Designing a minibinder against a DUF302 protein

A surface that mixes leucines and phenylalanines with glutamates and arginines poses a double problem: a binder must cover the nonpolar groups while giving partners to any polar groups it shields from water. Such a surface, mostly helical, is the site considered here on a DUF302 domain-containing protein from Sulfolobaceae. No experiment stands behind the structures or binding outcomes below; all are computed predictions.

The target sequence is: MKEIVIKTELPYNYKKLKGFFISPGVLRLFYDAKSIEVAGNLSYIINNKYNAIVYFSMSDIVWEIYSKNNKLKNKISIWLYPIINDNTGLHLKFETSRILPLKRTLESEVKAEVELLKSLLDALRRF

The starting binder, 64 residues long, is: MSYSERRKERRKKMVEEFEKALSKYVKKKEKKRKKDGGSSPSPSSSKMSWEERATFLNAFLANV

Modelled complex:
């Protein structure tokens, strides 16, 4: 699978960010999930056809998205760690079985989605 | 519309909708606090808790 790795810092407390990354909102941000239905414990149906699951592997939060043929379509691996000033280190790995877009274009878009998350977190800090 | 253009437009729209929804939520919360007639604390004590912020973010992103 084609893979993109993003390493950055988020302006938000580490312990409070974990709740976001285990929730299905992650899929709307990094996968373009237009509809999300709960299918079970830590299990979701996306866009009325894809099955998504979330689990922990060691200290990682892992999202897996499967096609209708039960083949792994995407995998999003998230490492969070505390850094100074109550900020959070983020290591995000985005994997896809899709041939297009090319890796350079995909990397640019995933980076932009991480920047979107930072913008939302910055907006929240004002209130 | 190309792949990149669709994703960029979606991101721009999401930021706009998020800031609008957040501002509306904060105004509604402030209006309710004043109506309840409680002692209005300083502006710093009227900020959302981190739990409130996480709940709001998750609810916004889950709403498709």
């Amino acid at each position: 699978m084609k893979e993109i790795v993003i390493k950055t810092e988020l302006p938000y407390n580490y312990k409070k960010l974990k709740g976001f990354f285990i929730s299905p909102g992650v899929l709307r941000l990094f996968y373009d999930a237009k509809s999300i239905e709960v299918a079970g414990n830590l299990s979701y149906i996306i866009n009325n056809k894809y099955n998504a699951i979330v689990y922990f592997s060691m200290s990682d939060i892992v999202w897996e998205i499967y096609s209708k043929n039960n083949k792994l379509k995407n995998k999003i691996s998230i490492w969070l760690y505390p850094i100074i000033n109550d900020n959070t280190g983020l290591h995000l790995k985005f994997e896809t079985s899709r041939i297009l877009p090319l890796k350079r274009t995909l990397e640019s878009e995933v980076k932009a989605e991480v920047e979107l998350l930072k913008s939302l977190l910055d907006a929240l800090r004002r209130f | 519309m190309s792949y990149s253009e669709r994703r960029k437009e979606r991101r721009k729209k999401m930021v706009e909708e998020f800031e609008k929804a957040l501002s509306k939520y904060v105004k509604k919360k402030e209006k309710k606090r004043k109506k309840d007639g409680g002692s209005s604390p300083s502006p710093s004590s009227s900020k959302m808790s981190w739990e409130e912020r996480a709940t709001f973010l998750n609810a916004f992103l889950a709403n498709v």

The binder has two helices joined by a loop. Each trial makes a mutation in the best design so far, called the reference, and is judged against it.

The first trial is R11V, in the binder's first helix. R11 forms a salt bridge with target E109 and lies against A112, E113 and L116. Think of R11V as a predicted downgrade to binding. The variant cannot be placed reliably on the target, but a short, uncharged valine presumably supplies neither the reach nor the ion pair.

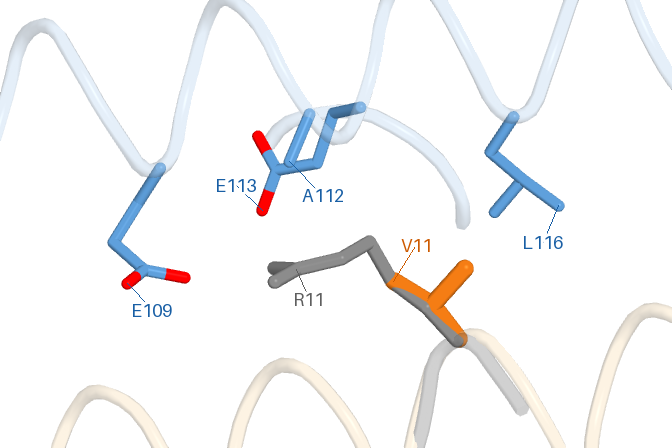
R11V, laid onto the earlier design's pose, with the old side chain gray, the new one orange, and target E109, A112, E113 and L116 blue. Here and below, any dashes link polar atoms that lie close in one sampled model; a bond that most other predictions lack is treated as absent in the text.

In the second helix, L61E replaces a leucine resting on target F20 and G25. Its computed affinity trails that of the reference. The glutamate keeps G25 and gains a backbone hydrogen bond to target R28, but leaves F20. A carboxylate is probably a poor cover for that nonpolar ring.

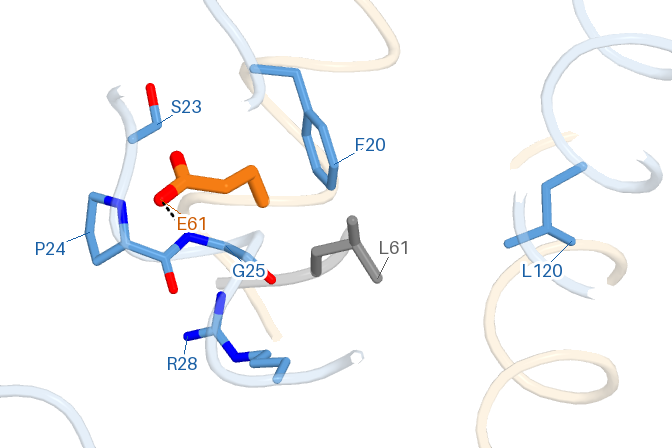
L61E near target F20, G25 and R28.

F18Y adds a hydroxyl to a first-helix ring that contacts target L120, A123 and L124. The variant matches the reference in predicted affinity. Tyrosine preserves these contacts and hydrogen-bonds to the L120 backbone, a bond that may only repay the cost of taking the hydroxyl out of water.

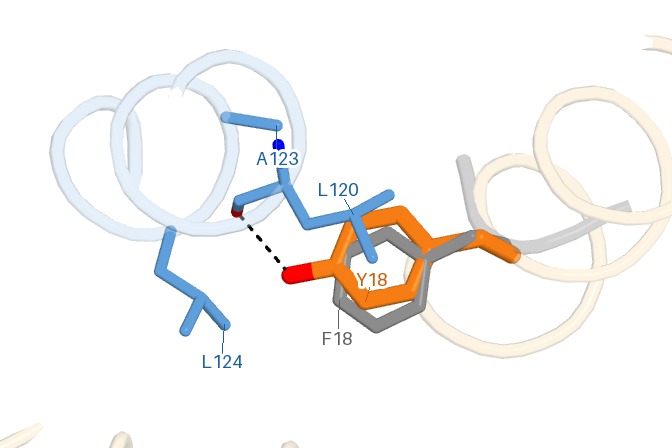
F18Y with target L120, A123 and L124.

Y3F removes a hydroxyl near the binder's N terminus, where Y3 meets target P101 and E109. Following this mutation, the target is expected to be bound about as well as before. Phenylalanine touches the same residues, suggesting that the hydroxyl contributes little.

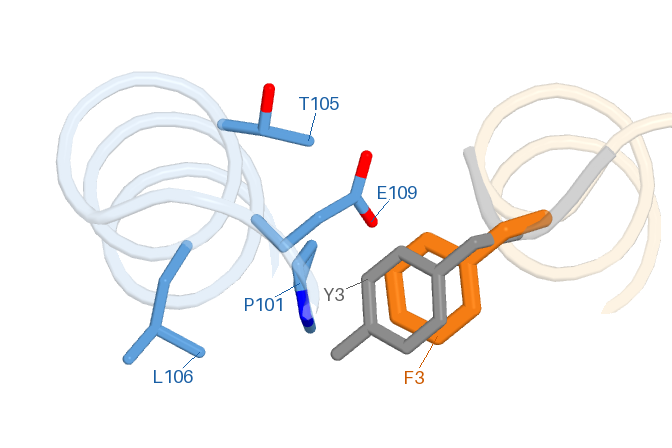
Y3F beside target P101 and E109.

R10Y replaces a first-helix arginine that forms salt bridges with target D32 and E113 and hydrogen-bonds to the R28 backbone. The prediction is a probably neutral change. Tyrosine only grazes R28, but binder R7 picks up a salt bridge to target D32, which may compensate.

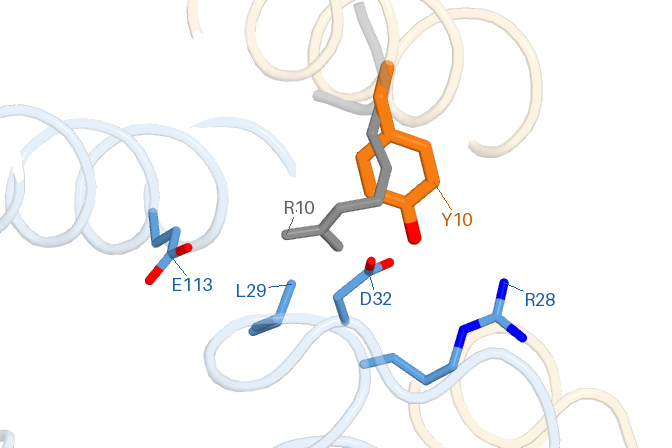
R10Y among target R28, D32 and E113.

L61H puts an imidazole where leucine meets target F20 and G25. It can be regarded as neutral for predicted binding. Unlike glutamate, histidine retains both contacts, so some polarity seems acceptable provided F20 stays covered.

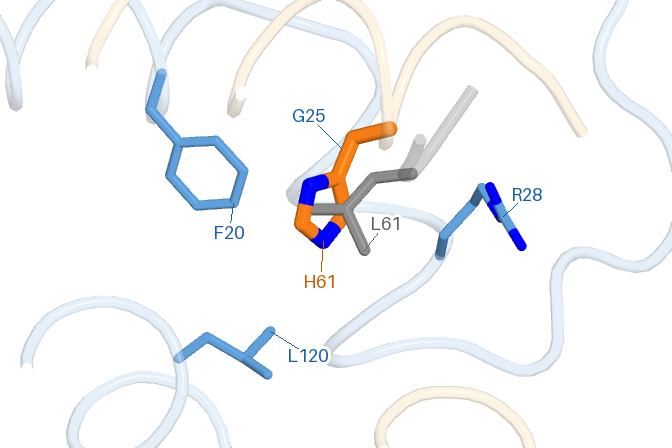
L61H with target F20, G25 and R28.

F18S exchanges the ring lying against target L120, A123 and L124 for a small polar group. The modelled affinity falls far below that of the reference. No dependable bound arrangement emerges; serine most likely leaves this hydrophobic patch unfilled.

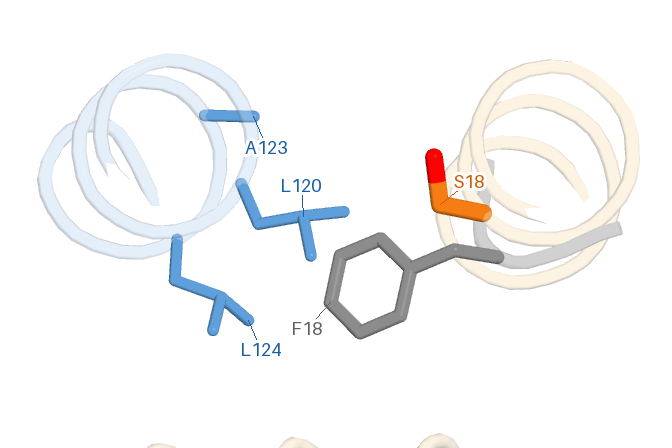
F18S and target L120, A123 and L124.

In the binder's loop, M48L alters a residue that touches target F127 and shares a backbone hydrogen bond with it. This variant's predicted affinity is level with the reference. The packing goes but the hydrogen bond stays, and binder K47 and R53 also bond to the F127 backbone, perhaps offsetting the loss.

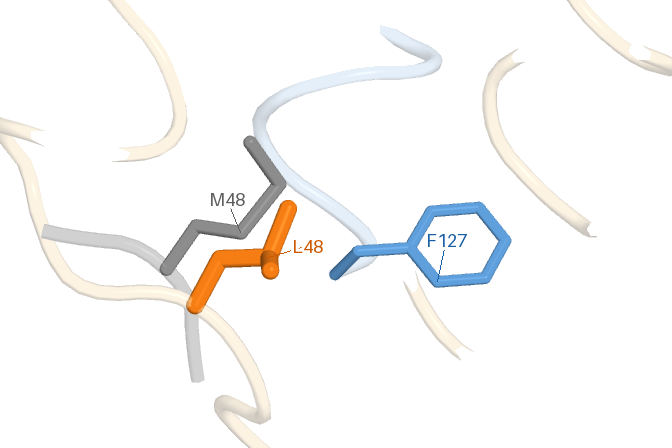
M48L next to target F127.

V15L lengthens a first-helix side chain that only brushes target L116. With this mutation, the target is predicted to be bound better than by the reference. Leucine reaches both L116 and S119, and its extra carbon plausibly fills space that valine leaves open. V15L is carried forward in the new reference.

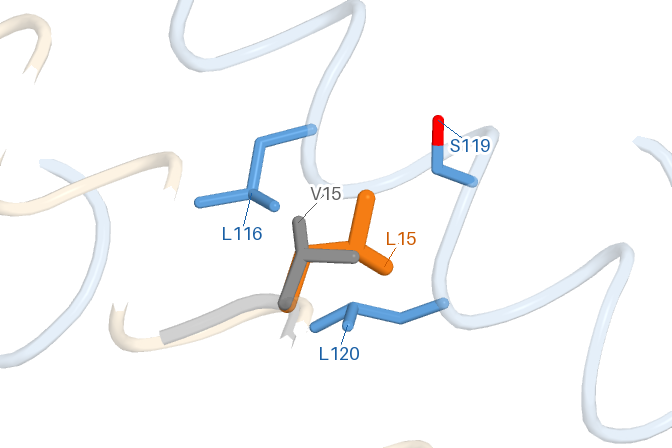
V15L facing target L116, S119 and L120.

K47R changes a loop lysine that leans on target F127. By computation, it probably makes no difference to binding. Arginine instead hydrogen-bonds to the backbone of target R125, apparently an even trade.

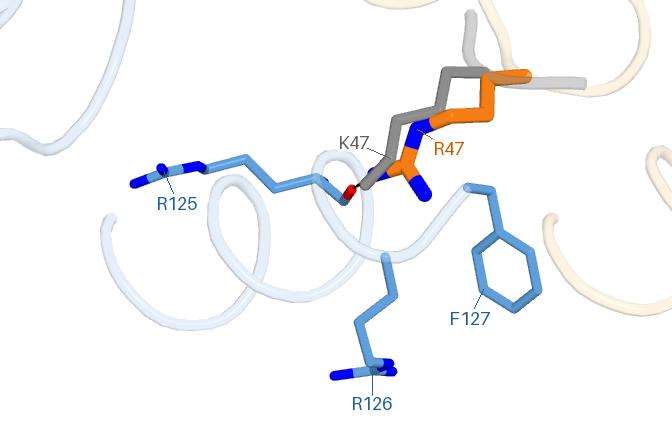
K47R near target R125, R126 and F127.

S46T adds a methyl group to the neighboring loop residue, which scarcely reaches target F127. Think of it as neutral for modelled binding. Threonine remains just as peripheral, which probably explains the result.

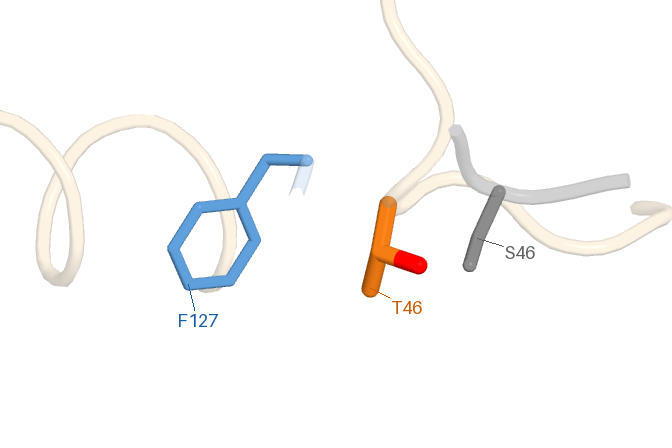
S46T near target F127, with the old binder laid onto the new pose.

R11K keeps the positive charge of the arginine that pairs with target E109 and lies along A112, E113 and L116. Its predicted affinity trails the reference by a wide margin. Lysine retains E113 and L116 but loses A112 and the salt bridge, while binder Y3 and R10 also lose contacts. Together with R11V, this suggests a need for arginine's long reach and broad guanidinium group, beyond charge alone.

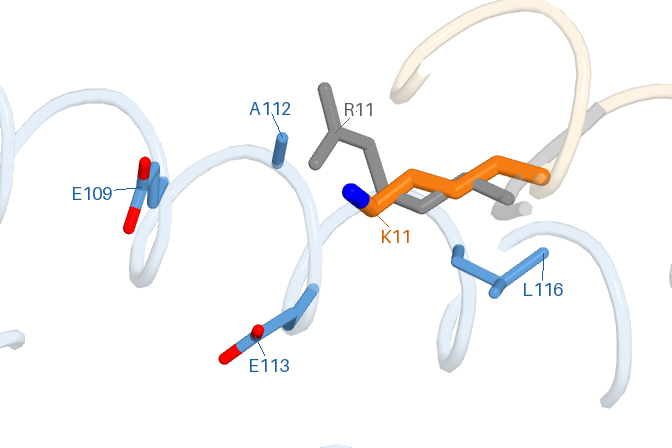
R11K with target E109, A112, E113 and L116.

L61P introduces proline in place of the leucine over target F20 and G25. The variant shows decreased computed affinity relative to the reference. Proline touches target G25 and R28 but, like glutamate, gives up F20. It may also distort the helix, since binder W50, E51 and L57 lose contacts as well.

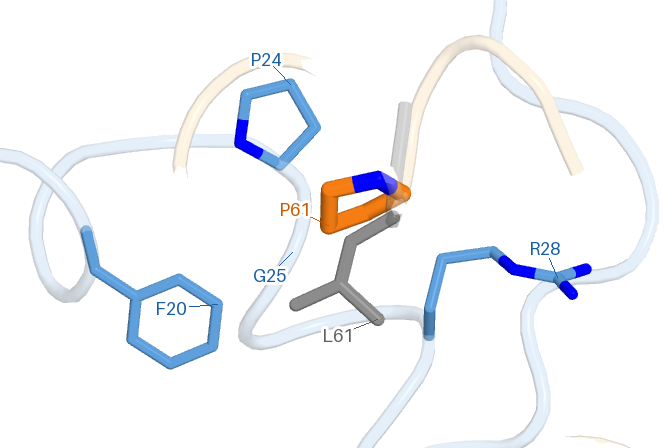
L61P beside target F20, G25 and R28.

S4A removes the first-helix hydroxyl that hydrogen-bonds to target E109. Afterward, the target is expected to be held about as well as by the reference. Alanine hardly meets E109, while binder N63 and V64 gain contacts far away. The serine's bond appears dispensable.

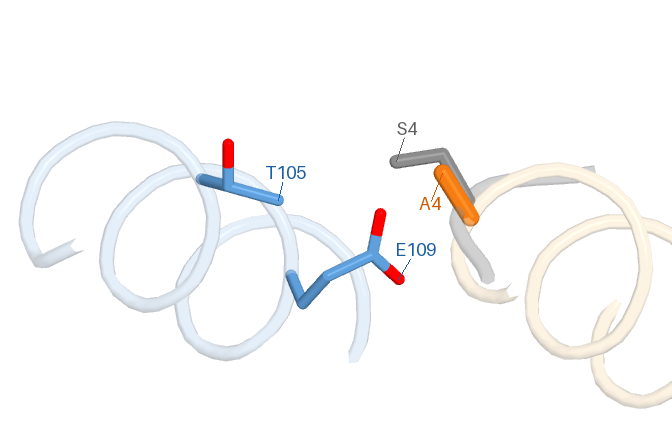
S4A near target T105 and E109.

R53L replaces a second-helix arginine that contacts target Y12 and L124 and hydrogen-bonds to the L124 backbone. The prediction is a much worse binder. Leucine still touches L124 but loses Y12 and the hydrogen bond. Carbonyls near the end of a helix often lack partners within it, so the missing donor is a likely cause.

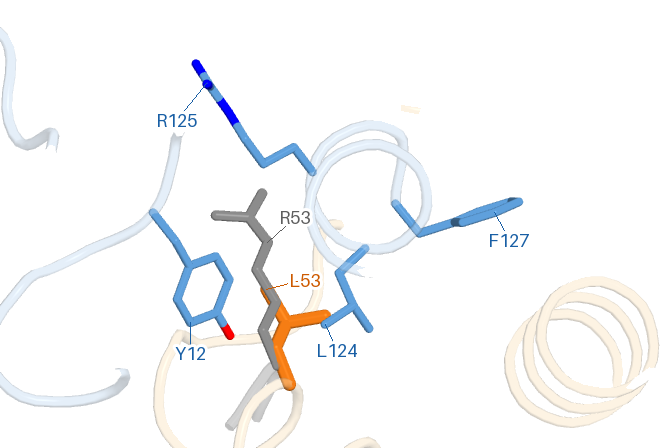
R53L among target Y12, L124, R125 and F127.

S4H places a ring where serine bonds to target E109. Consider it a neutral mutation for predicted binding. Histidine keeps the bond and adds packing against target T105 and E109, while binder Y3 leaves target P101. As with alanine, this position seems to have little influence.

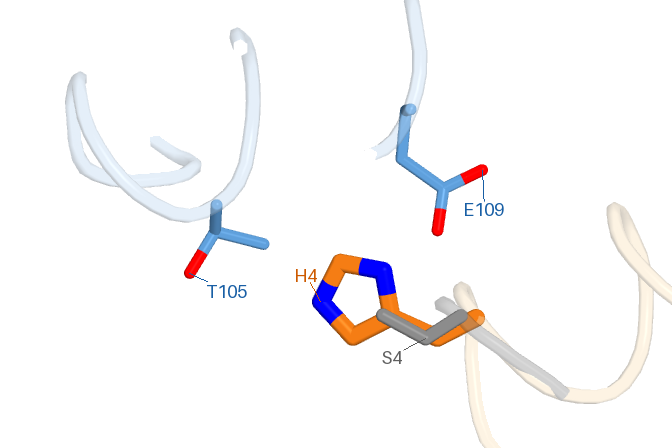
S4H with target T105 and E109.

F18L substitutes a smaller hydrophobic group for the ring on target L120, A123 and L124. The expected affinity is below that of the reference. Leucine reaches only L120. With tyrosine tolerated and serine strongly penalized, the patch appears to need the breadth of an aromatic ring.

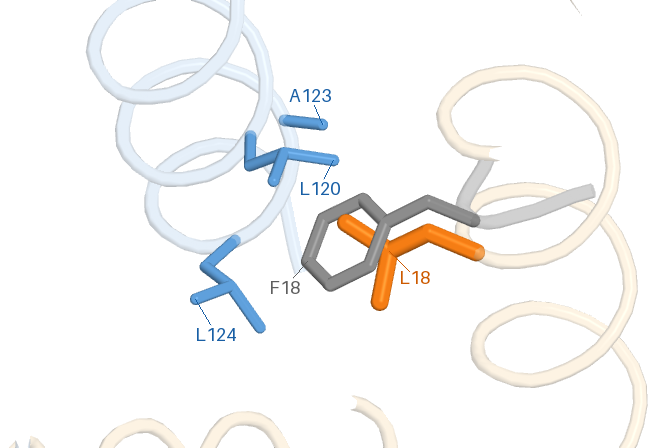
F18L facing target L120, A123 and L124.

Y3I trades the ring against target P101 and E109 for a branched aliphatic side chain. The variant's modelled affinity is about equal to the reference. Isoleucine makes no lasting contact, and binder R7 and R10 lose salt bridges to target E113, so these interactions seem to carry little weight.

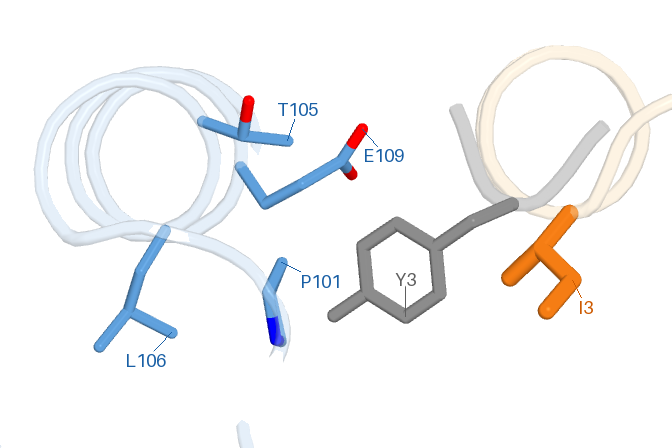
Y3I near target P101 and E109.

R53K offers an amine in place of the guanidinium group of the arginine that touches target Y12 and L124 and bonds to the L124 backbone. Following R53K, the target is predicted to be bound better than by the reference. Lysine loses Y12 but keeps both L124 interactions, supporting the idea that leucine lacks a needed donor. Its advantage over arginine is less clear, though new contacts of binder W50 with target L17, and binder L61 with target R28, hint at a better-seated helix. R53K is carried forward.

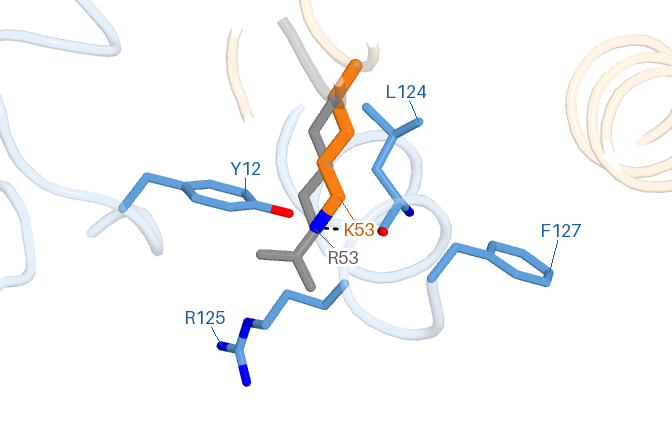
R53K with target Y12, L124, R125 and F127.

The best design overall is V15L/R53K, which has a confidently modelled interface and is predicted to bind far better than the start.

Its sequence is: MSYSERRKERRKKMLEEFEKALSKYVKKKEKKRKKDGGSSPSPSSSKMSWEEKATFLNAFLANV

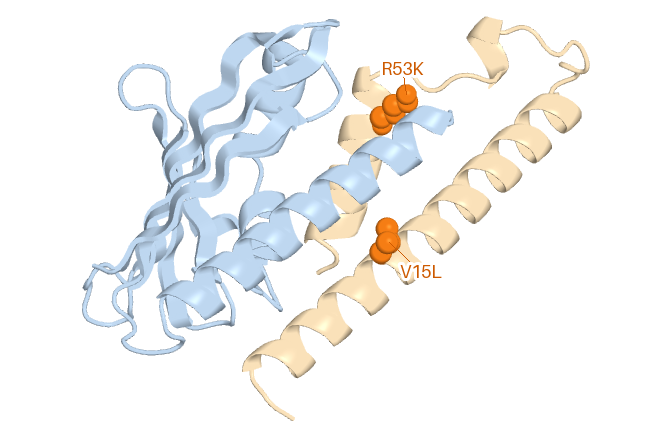
The final complex, with the target pale blue, the binder pale orange, and the V15L/R53K side chains as orange spheres.

The predictions favor a binder that covers the target's nonpolar stretch from L116 to F127 and meets specific polar groups at either end. On the binder, this means leucine at 15, an aromatic ring at 18, arginine at 11 to pair with target E109, and a long hydrogen-bond donor at 53, preferably lysine, for the target's L124 backbone. Position 61 should cover target F20, as leucine and histidine do. Binder M14, L22, V26, W50 and L57 add nonpolar contacts but remain untested, while positions 3, 4, 10 and 46 to 48 tolerate the mutations tried without benefit. The predictions disfavor valine or lysine at 11, loss of the ring at 18, leucine at 53, and glutamate or proline at 61.